# Nanobody designs against a bacterial TetR family transcriptional regulator

Target sequence: MGVLADTARTRLQQAAVDLFGERGFDSTTAAEIAARAGVTERTFFRHFADKREVLFDGQAVLLEALLAAIDDIPPDAPPLGTLFRAFRSVCPLLDANRPFSEPRQAVISATPALQERELAKTAALAAALAQALRARGVPDDRAAFAAQIGMAVFAHVTVDWLEKSEPGLTDRLDRAEQDLKTLL

Starting nanobody: QVQLVESGGGSVQAGGSLRLSCAASGSGNVFPRMGWYRQAPGKQRELVAAISYAGDTKYADFVKGRFTISRDNAKNTVYLQMNSLKPEDTAVYYCKANAVDIKDFDKIYDYWGQGTQVTVSS

Folding the sequences together gives this model.
């Protein structure tokens, strides 16, 4: 849903994804992104530290939504099951953002430096989820394992979903959780 | 702009039932969580029930199985079925929605309805 950007931030995000797709990440400058978005380079840097960060601006909202969903789940629910229920609750956010996320993912997949950044962001999310599980009384080792497994599956399922129209993200998460149970 | 429109409040005798409804309007928003809070005179607003997009529910202890929250994701509408009502359930009931604007994934916003009065007489 980045077709009609109505803020400087969203115009910059769409311009960046478009230009990275057209010219490649390395060949695109912050000044060019700003010009395409109809704002100044100063405005670009007011919103983003560098051109890389334009692609990674959704993590705080996603994490906030995941933490809120975890708080709704009974504290005696199994840790990994808790995370899958939280993942399903944020599917509407991912669905709505798909038109931006698809071209974004293509750029990341083509760019090793961005792949490294994506991995670091995934690890940070896993750490935050582990902390949320610990706050609910889950022992440290189990919280870390559940968060690492959960985030690895969530990231994989999301990327696969962005490459294919069907099945939907919720169905993919349901199947992945079921598969984990049968593999144990 | 998101608006929450509540309906279904009113007066009922103890033991009766009411069904509250809250429709969230505002194209271009998604609602990961919706819920109901209540506020009796002189009290702070307190959670009654919440429901995630995936259907996970949370109920306050005082509900004790008497209320059921549900949602229709296609209509962005949340419901509260209240059975076995007691005089102590008398309050203004507020719909709450957590919303994300799909054009600006900057923040999750909280929206509140204006409230609907529920009065339970002895």
């Amino acid at each position: 849903m980045g077709v009609l950007a109505d803020t400087a931030r969203t115009r910059l995000q769409q311009a960046a994804v478009d230009l990275f797709g057209e010219r490649g990440f390395d060949s695109t400058t912050a000044a060019e992104i700003a010009a395409r978005a109809g704002v100044t380079e100063r405005t670009f840097f007011r919103h983003f530290a560098d051109k890389r960060e334009v692609l990674f601006d959704g993590q705080a909202v996603l994490l906030e939504a995941l933490l809120a969903a975890i708080d709704d789940i009974p504290p005696d629910a199994p840790p990994l099951g808790t995370l899958f229920r939280a993942f399903r609750s944020v599917c509407p956010l991912l669905d709505a953002n798909r038109p931006f996320s698809e071209p974004r993912q293509a750029v990341i997949s083509a760019t090793p430096a961005l792949q490294e950044r994506e991995l670091a962001k995934t690890a940070a999310l896993a750490a935050a989820l582990a902390q949320a599980l610990r706050a609910r009384g889950v022992p440290d080792d189990r919280a870390a394992f559940a968060a690492q497994i959960g985030m690895a599956v969530f990231a994989h399922v999301t990327v696969d979903w962005l490459e294919k129209s069907e099945p939907g993200l919720t169905d993919r998460l349901d199947r992945a959780e079921q598969d984990l149970k049968t593999l144990l | 702009q998101v608006q929450l429109v509540e309906s279904g409040g009113g007066s009922v005798q103890a033991g009766g039932s009411l069904r509250l409804s809250c429709a969230a309007s505002g194209s271009g928003n998604v609602f990961p969580r919706m819920g109901w809070y209540r506020q009796a005179p002189g009290k702070q607003r307190e959670l009654v029930a919440a429901i995630s997009y995936a259907g996970d529910t949370k109920y306050a202890d005082f509900v004790k199985g008497r209320f059921t929250i549900s949602r229709d994701n296609a209509k962005n509408t949340v419901y509260l079925q209240m059975n076995s009502l007691k005089p102590e359930d008398t309050a203004v009931y507020y719909c709450k929605a957590n919303a994300v604007d799909i054009k600006d994934f900057d923040k999750i916003y909280d929206y509140w309805g204006q409230g609907t009065q529920v009065t339970v007489s002895s």

The site was mostly helical. Target V61, P92, L93 and A96 formed a hydrophobic patch, met by nanobody CDR1 and CDR3. Target D71, D72 and R85 formed salt bridges with CDR1 and CDR2, and target R9 with CDR3. Numbering is sequential along each chain, not an antibody scheme.

All structures and outcomes here were computed, and none was measured experimentally. Each design mutated the baseline, the best nanobody up to that point.

## Design 1: R33N, A50G, D56E, T57S

These mutations together were predicted to be very damaging. Nanobody R33 and D56 had formed salt bridges with target D72 and R85, while A50 and T57 only grazed D72. The variant had no reliable placement. Losing the charge at 33 may have contributed, but was not isolated.

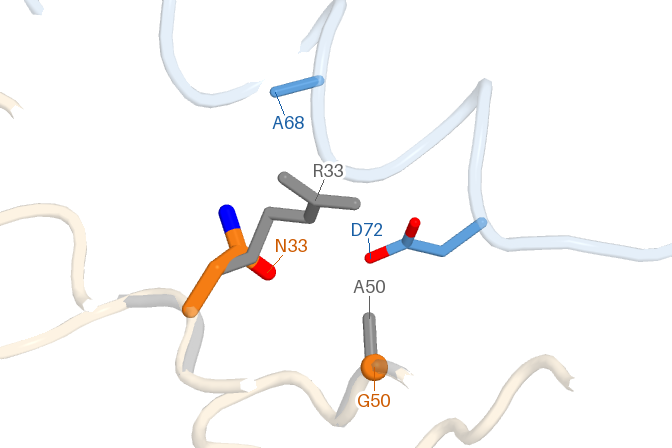
R33N and A50G overlaid on the baseline pose near target A68 and D72, with old side chains gray, new ones orange and target residues blue. Throughout, dashed lines are the polar contacts of just the one model drawn; the discussion ignores those that don't recur across predictions.

## Design 2: Y53I

Y53I made the modelled interaction much weaker. The tyrosine had rested against target P92, and the isoleucine variant could not be positioned with confidence. Aromatic rings stack well on proline, which a branched aliphatic chain may fail to mimic.

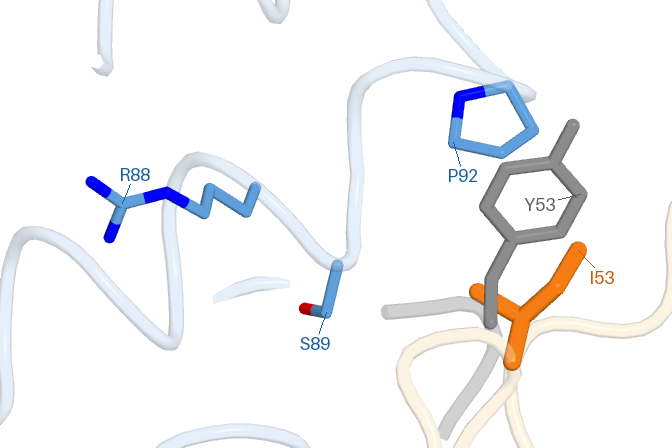
Y53I beside target R88, S89 and P92.

## Design 3: V100R

V100R came out far behind in the prediction. The valine had nestled against target V61 and L93, and no dependable pose remained. A long, charged side chain probably suited this hydrophobic spot poorly.

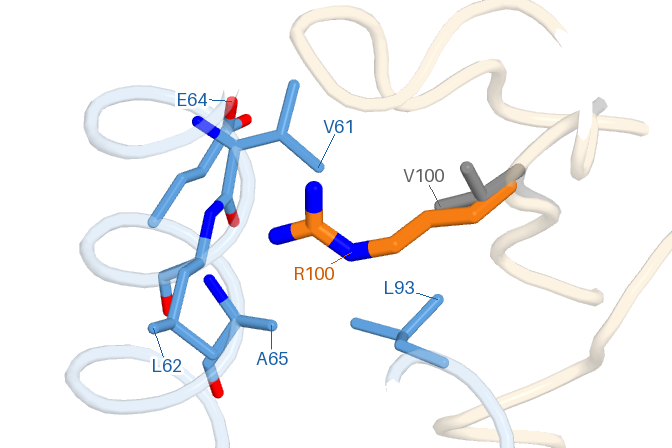
V100R overlaid on the baseline pose near target V61 and L93.

## Design 4: Y53R

Y53R was predicted to be very harmful, and left the binding mode uncertain. Like isoleucine, arginine removed the aromatic ring from target P92, suggesting that the ring itself mattered.

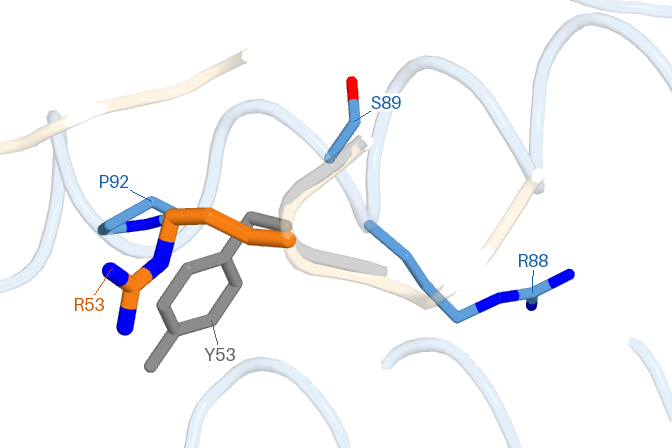
Y53R overlaid on the baseline pose near target R88, S89 and P92.

## Design 5: N98K, K103R, D106H, K107E

This CDR3 set was predicted to be advantageous and became the baseline. Position 98, previously without a steady contact, now reached target A68. Nanobody R103 left target D6 for L4 and A5, making a backbone-to-backbone hydrogen bond with A5. Nanobody H106 still lay against target R9, without the salt bridge, and position 107 still only brushed target V61.

Elsewhere, nanobody R33 gained a salt bridge to target D71, and I108 lost touch with target V61. The new contacts may have outweighed the losses, but no single mutation could be credited.

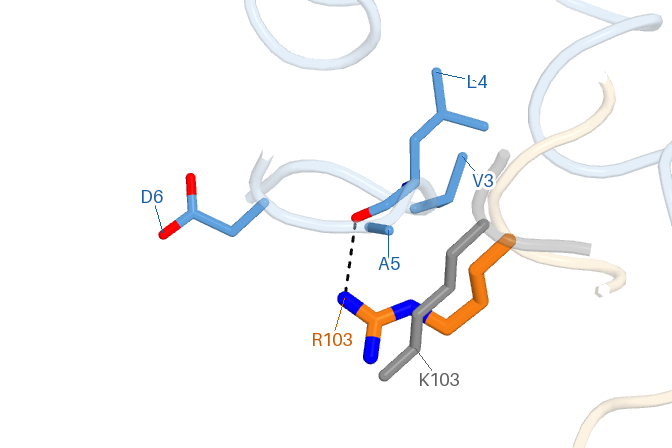
K103R beside target V3, L4, A5 and D6.

## Design 6: V30T, S52T, I102V, F105W

With these mutations the modelled interaction got far weaker. Polar T30 largely lost the valine's contact with target P92 and L93. Nanobody T52 gained contact with target A69 and D72 and a hydrogen bond to S89. Nanobody V102 kept target A96, while W105 traded A96 for V61. Weaker coverage of the hydrophobic patch was one possible cause.

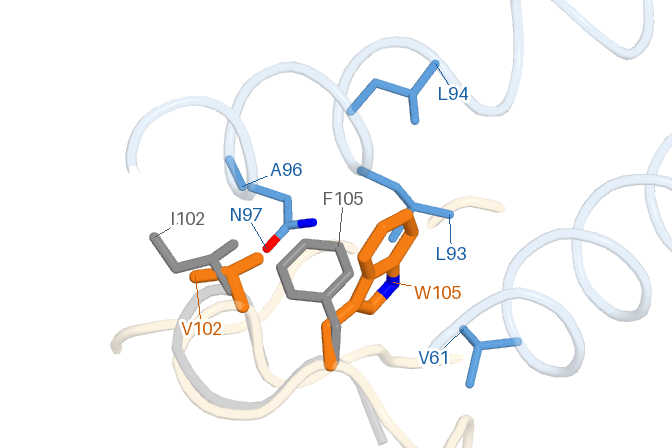
F105W and I102V near target V61, L93, A96 and N97.

## Design 7: D56H, K58R, I102G, D104S

This combination fell far behind in the prediction and gave no trustworthy pose. Nanobody D56 and K58 had paired with target R85 and D71, while I102 and D104 had touched target A96 and T10. Removing the acid at 56 or the side chain at 102 could each have been costly.

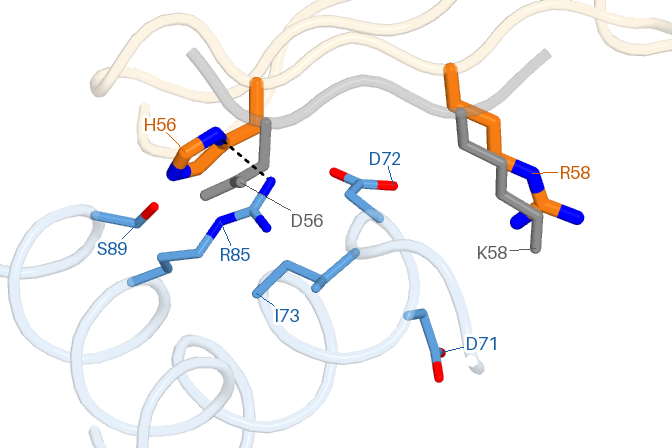
D56H and K58R near target D71, D72 and R85.

## Design 8: S52D

S52D was predicted to be severely damaging. The serine had made only slight contact with target D72 and S89, yet the variant found no convincing placement. The added carboxylate may have been repelled by D72 or simply been too large.

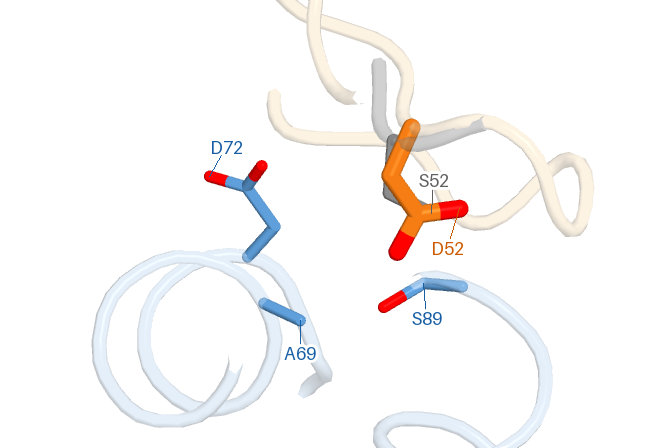
S52D beside target A69, D72 and S89.

## Design 9: R33K

R33K strengthened the modelled interaction and was carried forward. Lysine kept the salt bridges to target D71 and D72, and also settled against target A68, hydrogen bonding to its backbone. Its compact charged tip apparently fitted better than arginine's broad one. Nearby, nanobody A54 gained a backbone hydrogen bond to target S89, while K58 lost contact with target D72.

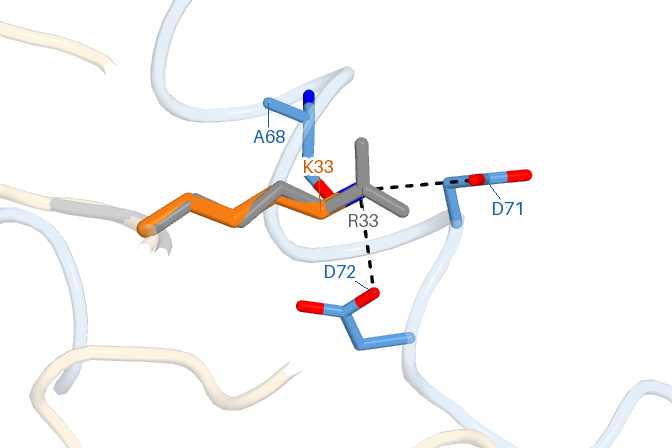
R33K beside target A68, D71 and D72.

## Design 10: D104L

D104L was predicted to be strongly harmful. Leucine still touched target T10 but could not keep the aspartate's salt bridge to target R9. Nanobody R103 also lost its hold on target L4 and A5, and K33 its hydrogen bond to target A68. The acid may have helped position CDR3.

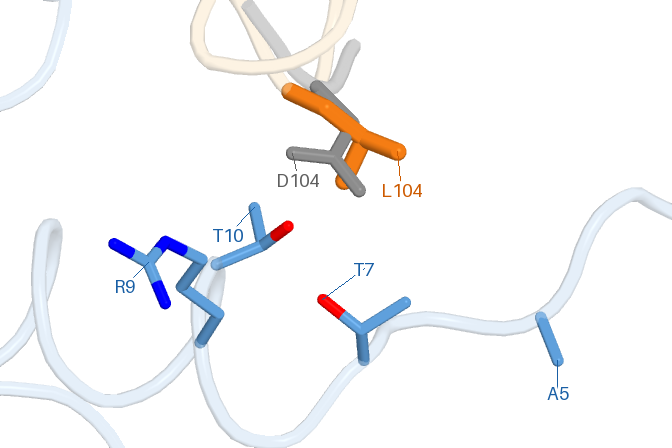
D104L beside target R9 and T10.

## Design 11: K33N

K33N came out far behind in the prediction. Asparagine hydrogen bonded to target D72 but gave up the salt bridges to D71 and D72 and the contacts with A68. This acidic spot seemed to need both reach and positive charge.

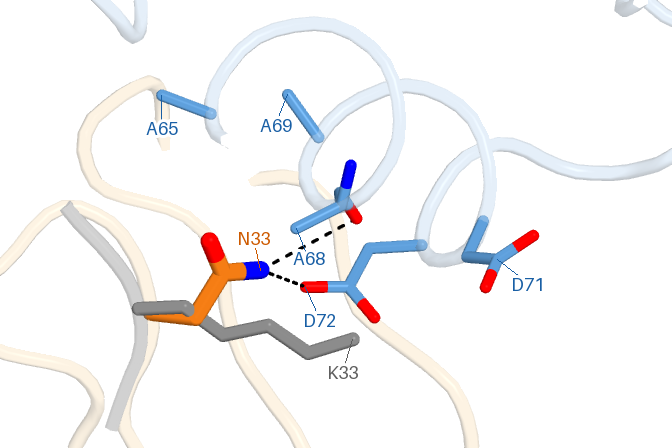
K33N beside target A68, D71 and D72.

## Design 12: Y53D, D56W, F105L, H106I

The modelled interaction became much weaker with this set, and the pose was unresolved. It removed the nanobody's aromatic rings from target P92 and L93, its salt bridge to target R85, and the histidine's hydrogen bonds to target R9 and D57. Any of these losses could have mattered.

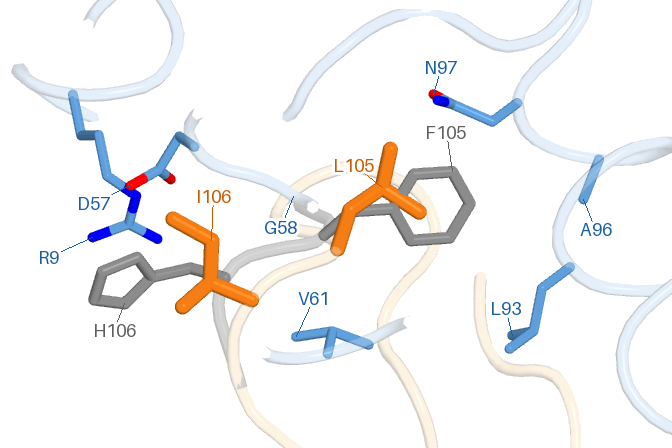
F105L and H106I overlaid on the baseline pose near target R9, D57, L93 and N97.

## Design 13: S52F

S52F was predicted to be highly damaging. The serine had hydrogen bonded to target S89, and the variant could not be placed reliably. Together with S52D, this suggested a tight space suited to a small, neutral side chain.

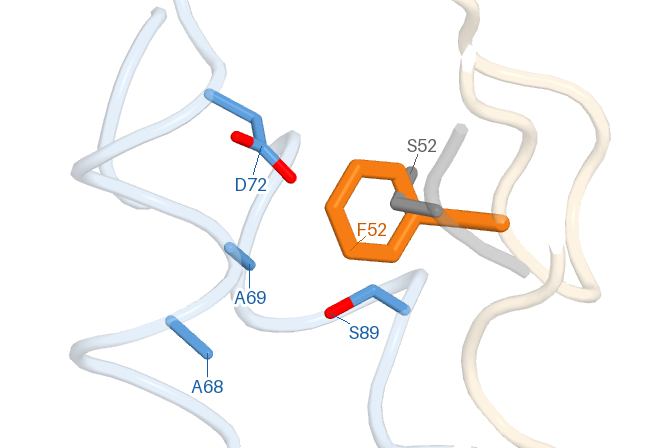
S52F near target A69, D72 and S89.

## Design 14: P32V

P32V was predicted to be helpful and joined the baseline. The proline had only skimmed target A65 and S89 in the previous baseline, whereas valine sat against target L93. It probably extended the nanobody's cover of the hydrophobic patch.

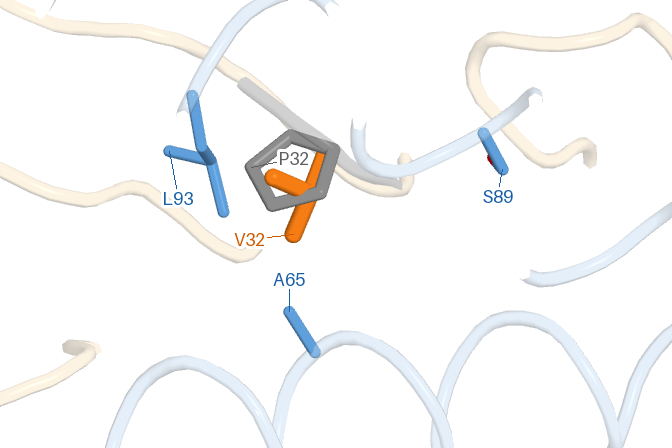
P32V beside target A65, S89 and L93.

## Design 15: A54D, K58H, I102V, F105Q

Together these made the modelled interaction far weaker. Nanobody D54 gained a salt bridge to target R88, but H58 lost the one to target D71, touching D72 instead. Nanobody V102 stayed on target A96. Q105 hydrogen bonded to the target L93 backbone but lacked phenylalanine's contacts with target G58 and V61.

Nanobody Y53 also lost its backbone hydrogen bond to target S89, and K98 its contact with target A68. The new polar contacts apparently did not compensate.

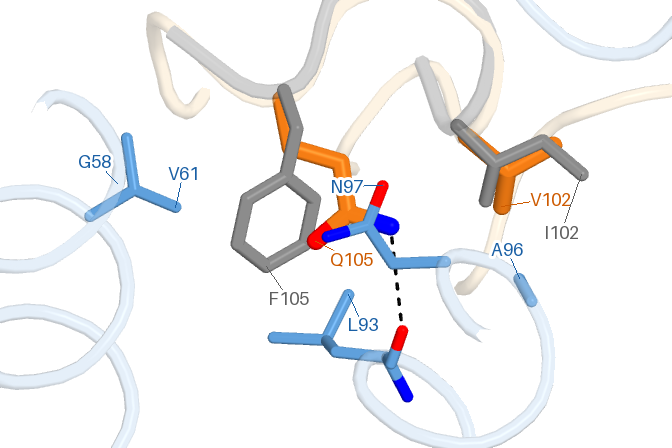
F105Q and I102V near target G58, V61, L93 and A96.

## Design 16: A54V

A54V came out behind in the prediction. Valine still touched target R88 and S89, but nanobody positions 53 and 54 both lost their backbone hydrogen bonds to S89. Although nanobody H106 gained a hydrogen bond to target R9, the branched side chain may have pushed CDR2 off the helix.

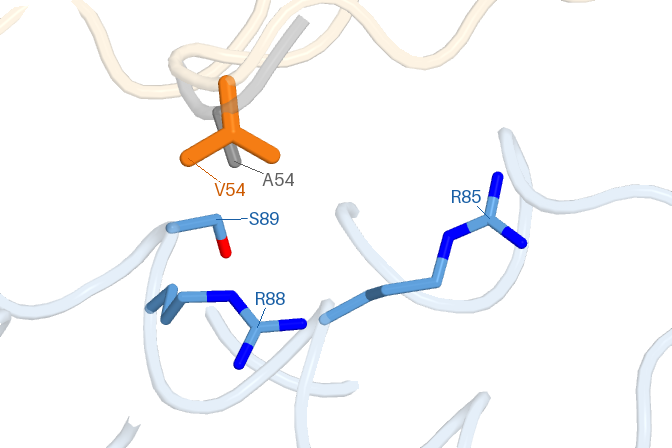
A54V beside target R85, R88 and S89.

## Design 17: S52F, Y53R, I102V, I108L

This set was predicted to be very harmful, with no credible pose. Nanobody S52 and Y53 had made backbone hydrogen bonds to target D72 and S89, while I102 touched target A96 and I108 touched E64 and A65. S52F and Y53R had each been damaging alone, so the conservative CDR3 mutations could not be judged.

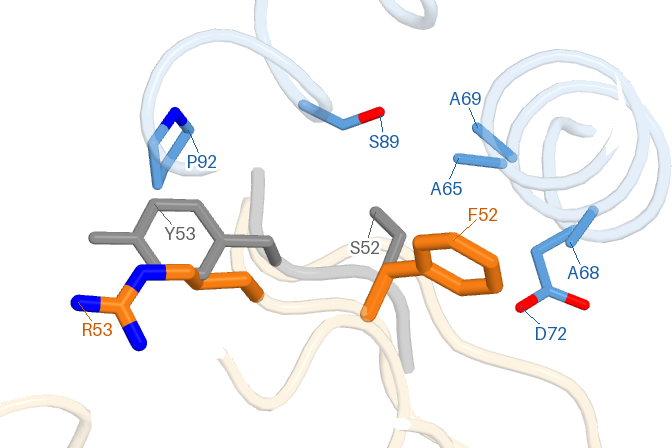
S52F and Y53R near target D72, S89 and P92.

## Design 18: V32P, K33R, R103K, H106S

These mutations left the modelled interaction much weaker. Nanobody P32 touched target A65 instead of L93, and R33 kept its salt bridges but lost target A68. Nanobody K103 exchanged target L4 and A5 for a salt bridge to D6, while S106 preserved the contacts with target R9 and D57. Nanobody S52, Y53 and I108 also lost contacts. Undoing the gains at 32 and 33 probably explained part of the drop.

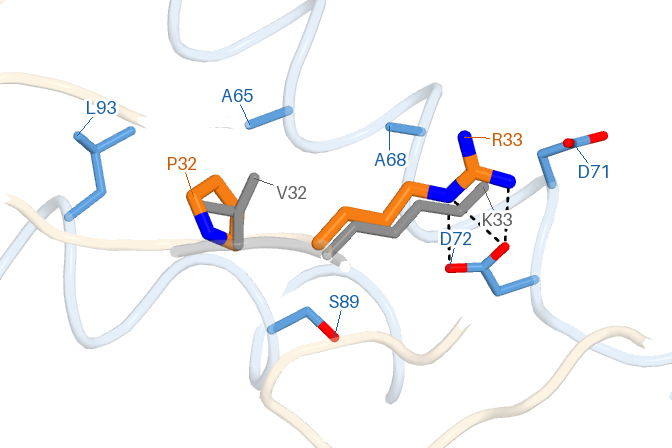
K33R and V32P near target A68, D71, D72 and L93.

## The final nanobody

Design 14 was the best overall, carrying P32V, R33K, N98K, K103R, D106H and K107E. It came out far ahead of the start in the prediction, with a confidently modelled interface.

Final sequence: QVQLVESGGGSVQAGGSLRLSCAASGSGNVFVKMGWYRQAPGKQRELVAAISYAGDTKYADFVKGRFTISRDNAKNTVYLQMNSLKPEDTAVYYCKAKAVDIRDFHEIYDYWGQGTQVTVSS

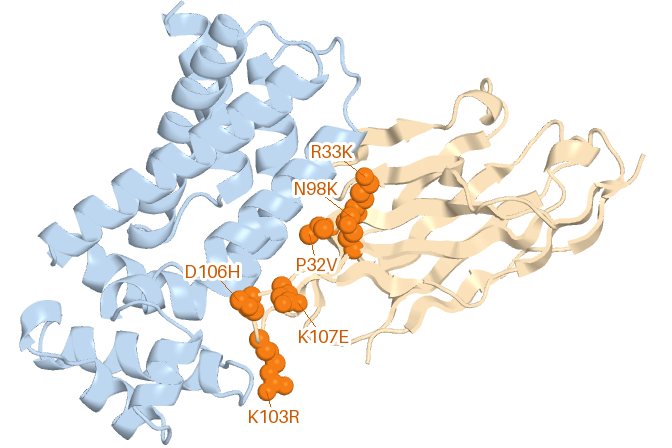
The final complex, with the target pale blue, the nanobody pale orange and side chains differing from the start as orange spheres.

## What this target wants from a binder

The predictions favored hydrophobic cover for target V61, P92 and L93, with nanobody valines at 32 and 100 and an aromatic tyrosine at 53. Nanobody V30, I102 and F105 completed that surface, though they were never mutated alone.

Target D71 and D72 were best served by lysine at nanobody position 33, which also reached the target A68 backbone. Small residues, serine at 52 and alanine at 54, appeared to let CDR2 lie close to target D72 and S89. Aspartate was preferred to leucine at 104, near target R9 and T10. Nanobody D56 and K58 supplied salt bridges, and R103 a backbone contact, although their individual worth was not isolated.

The predictions argued against bulk or negative charge at 52, branching at 54, arginine at 100, and removing the ring at 53 or the charges at 33 and 104.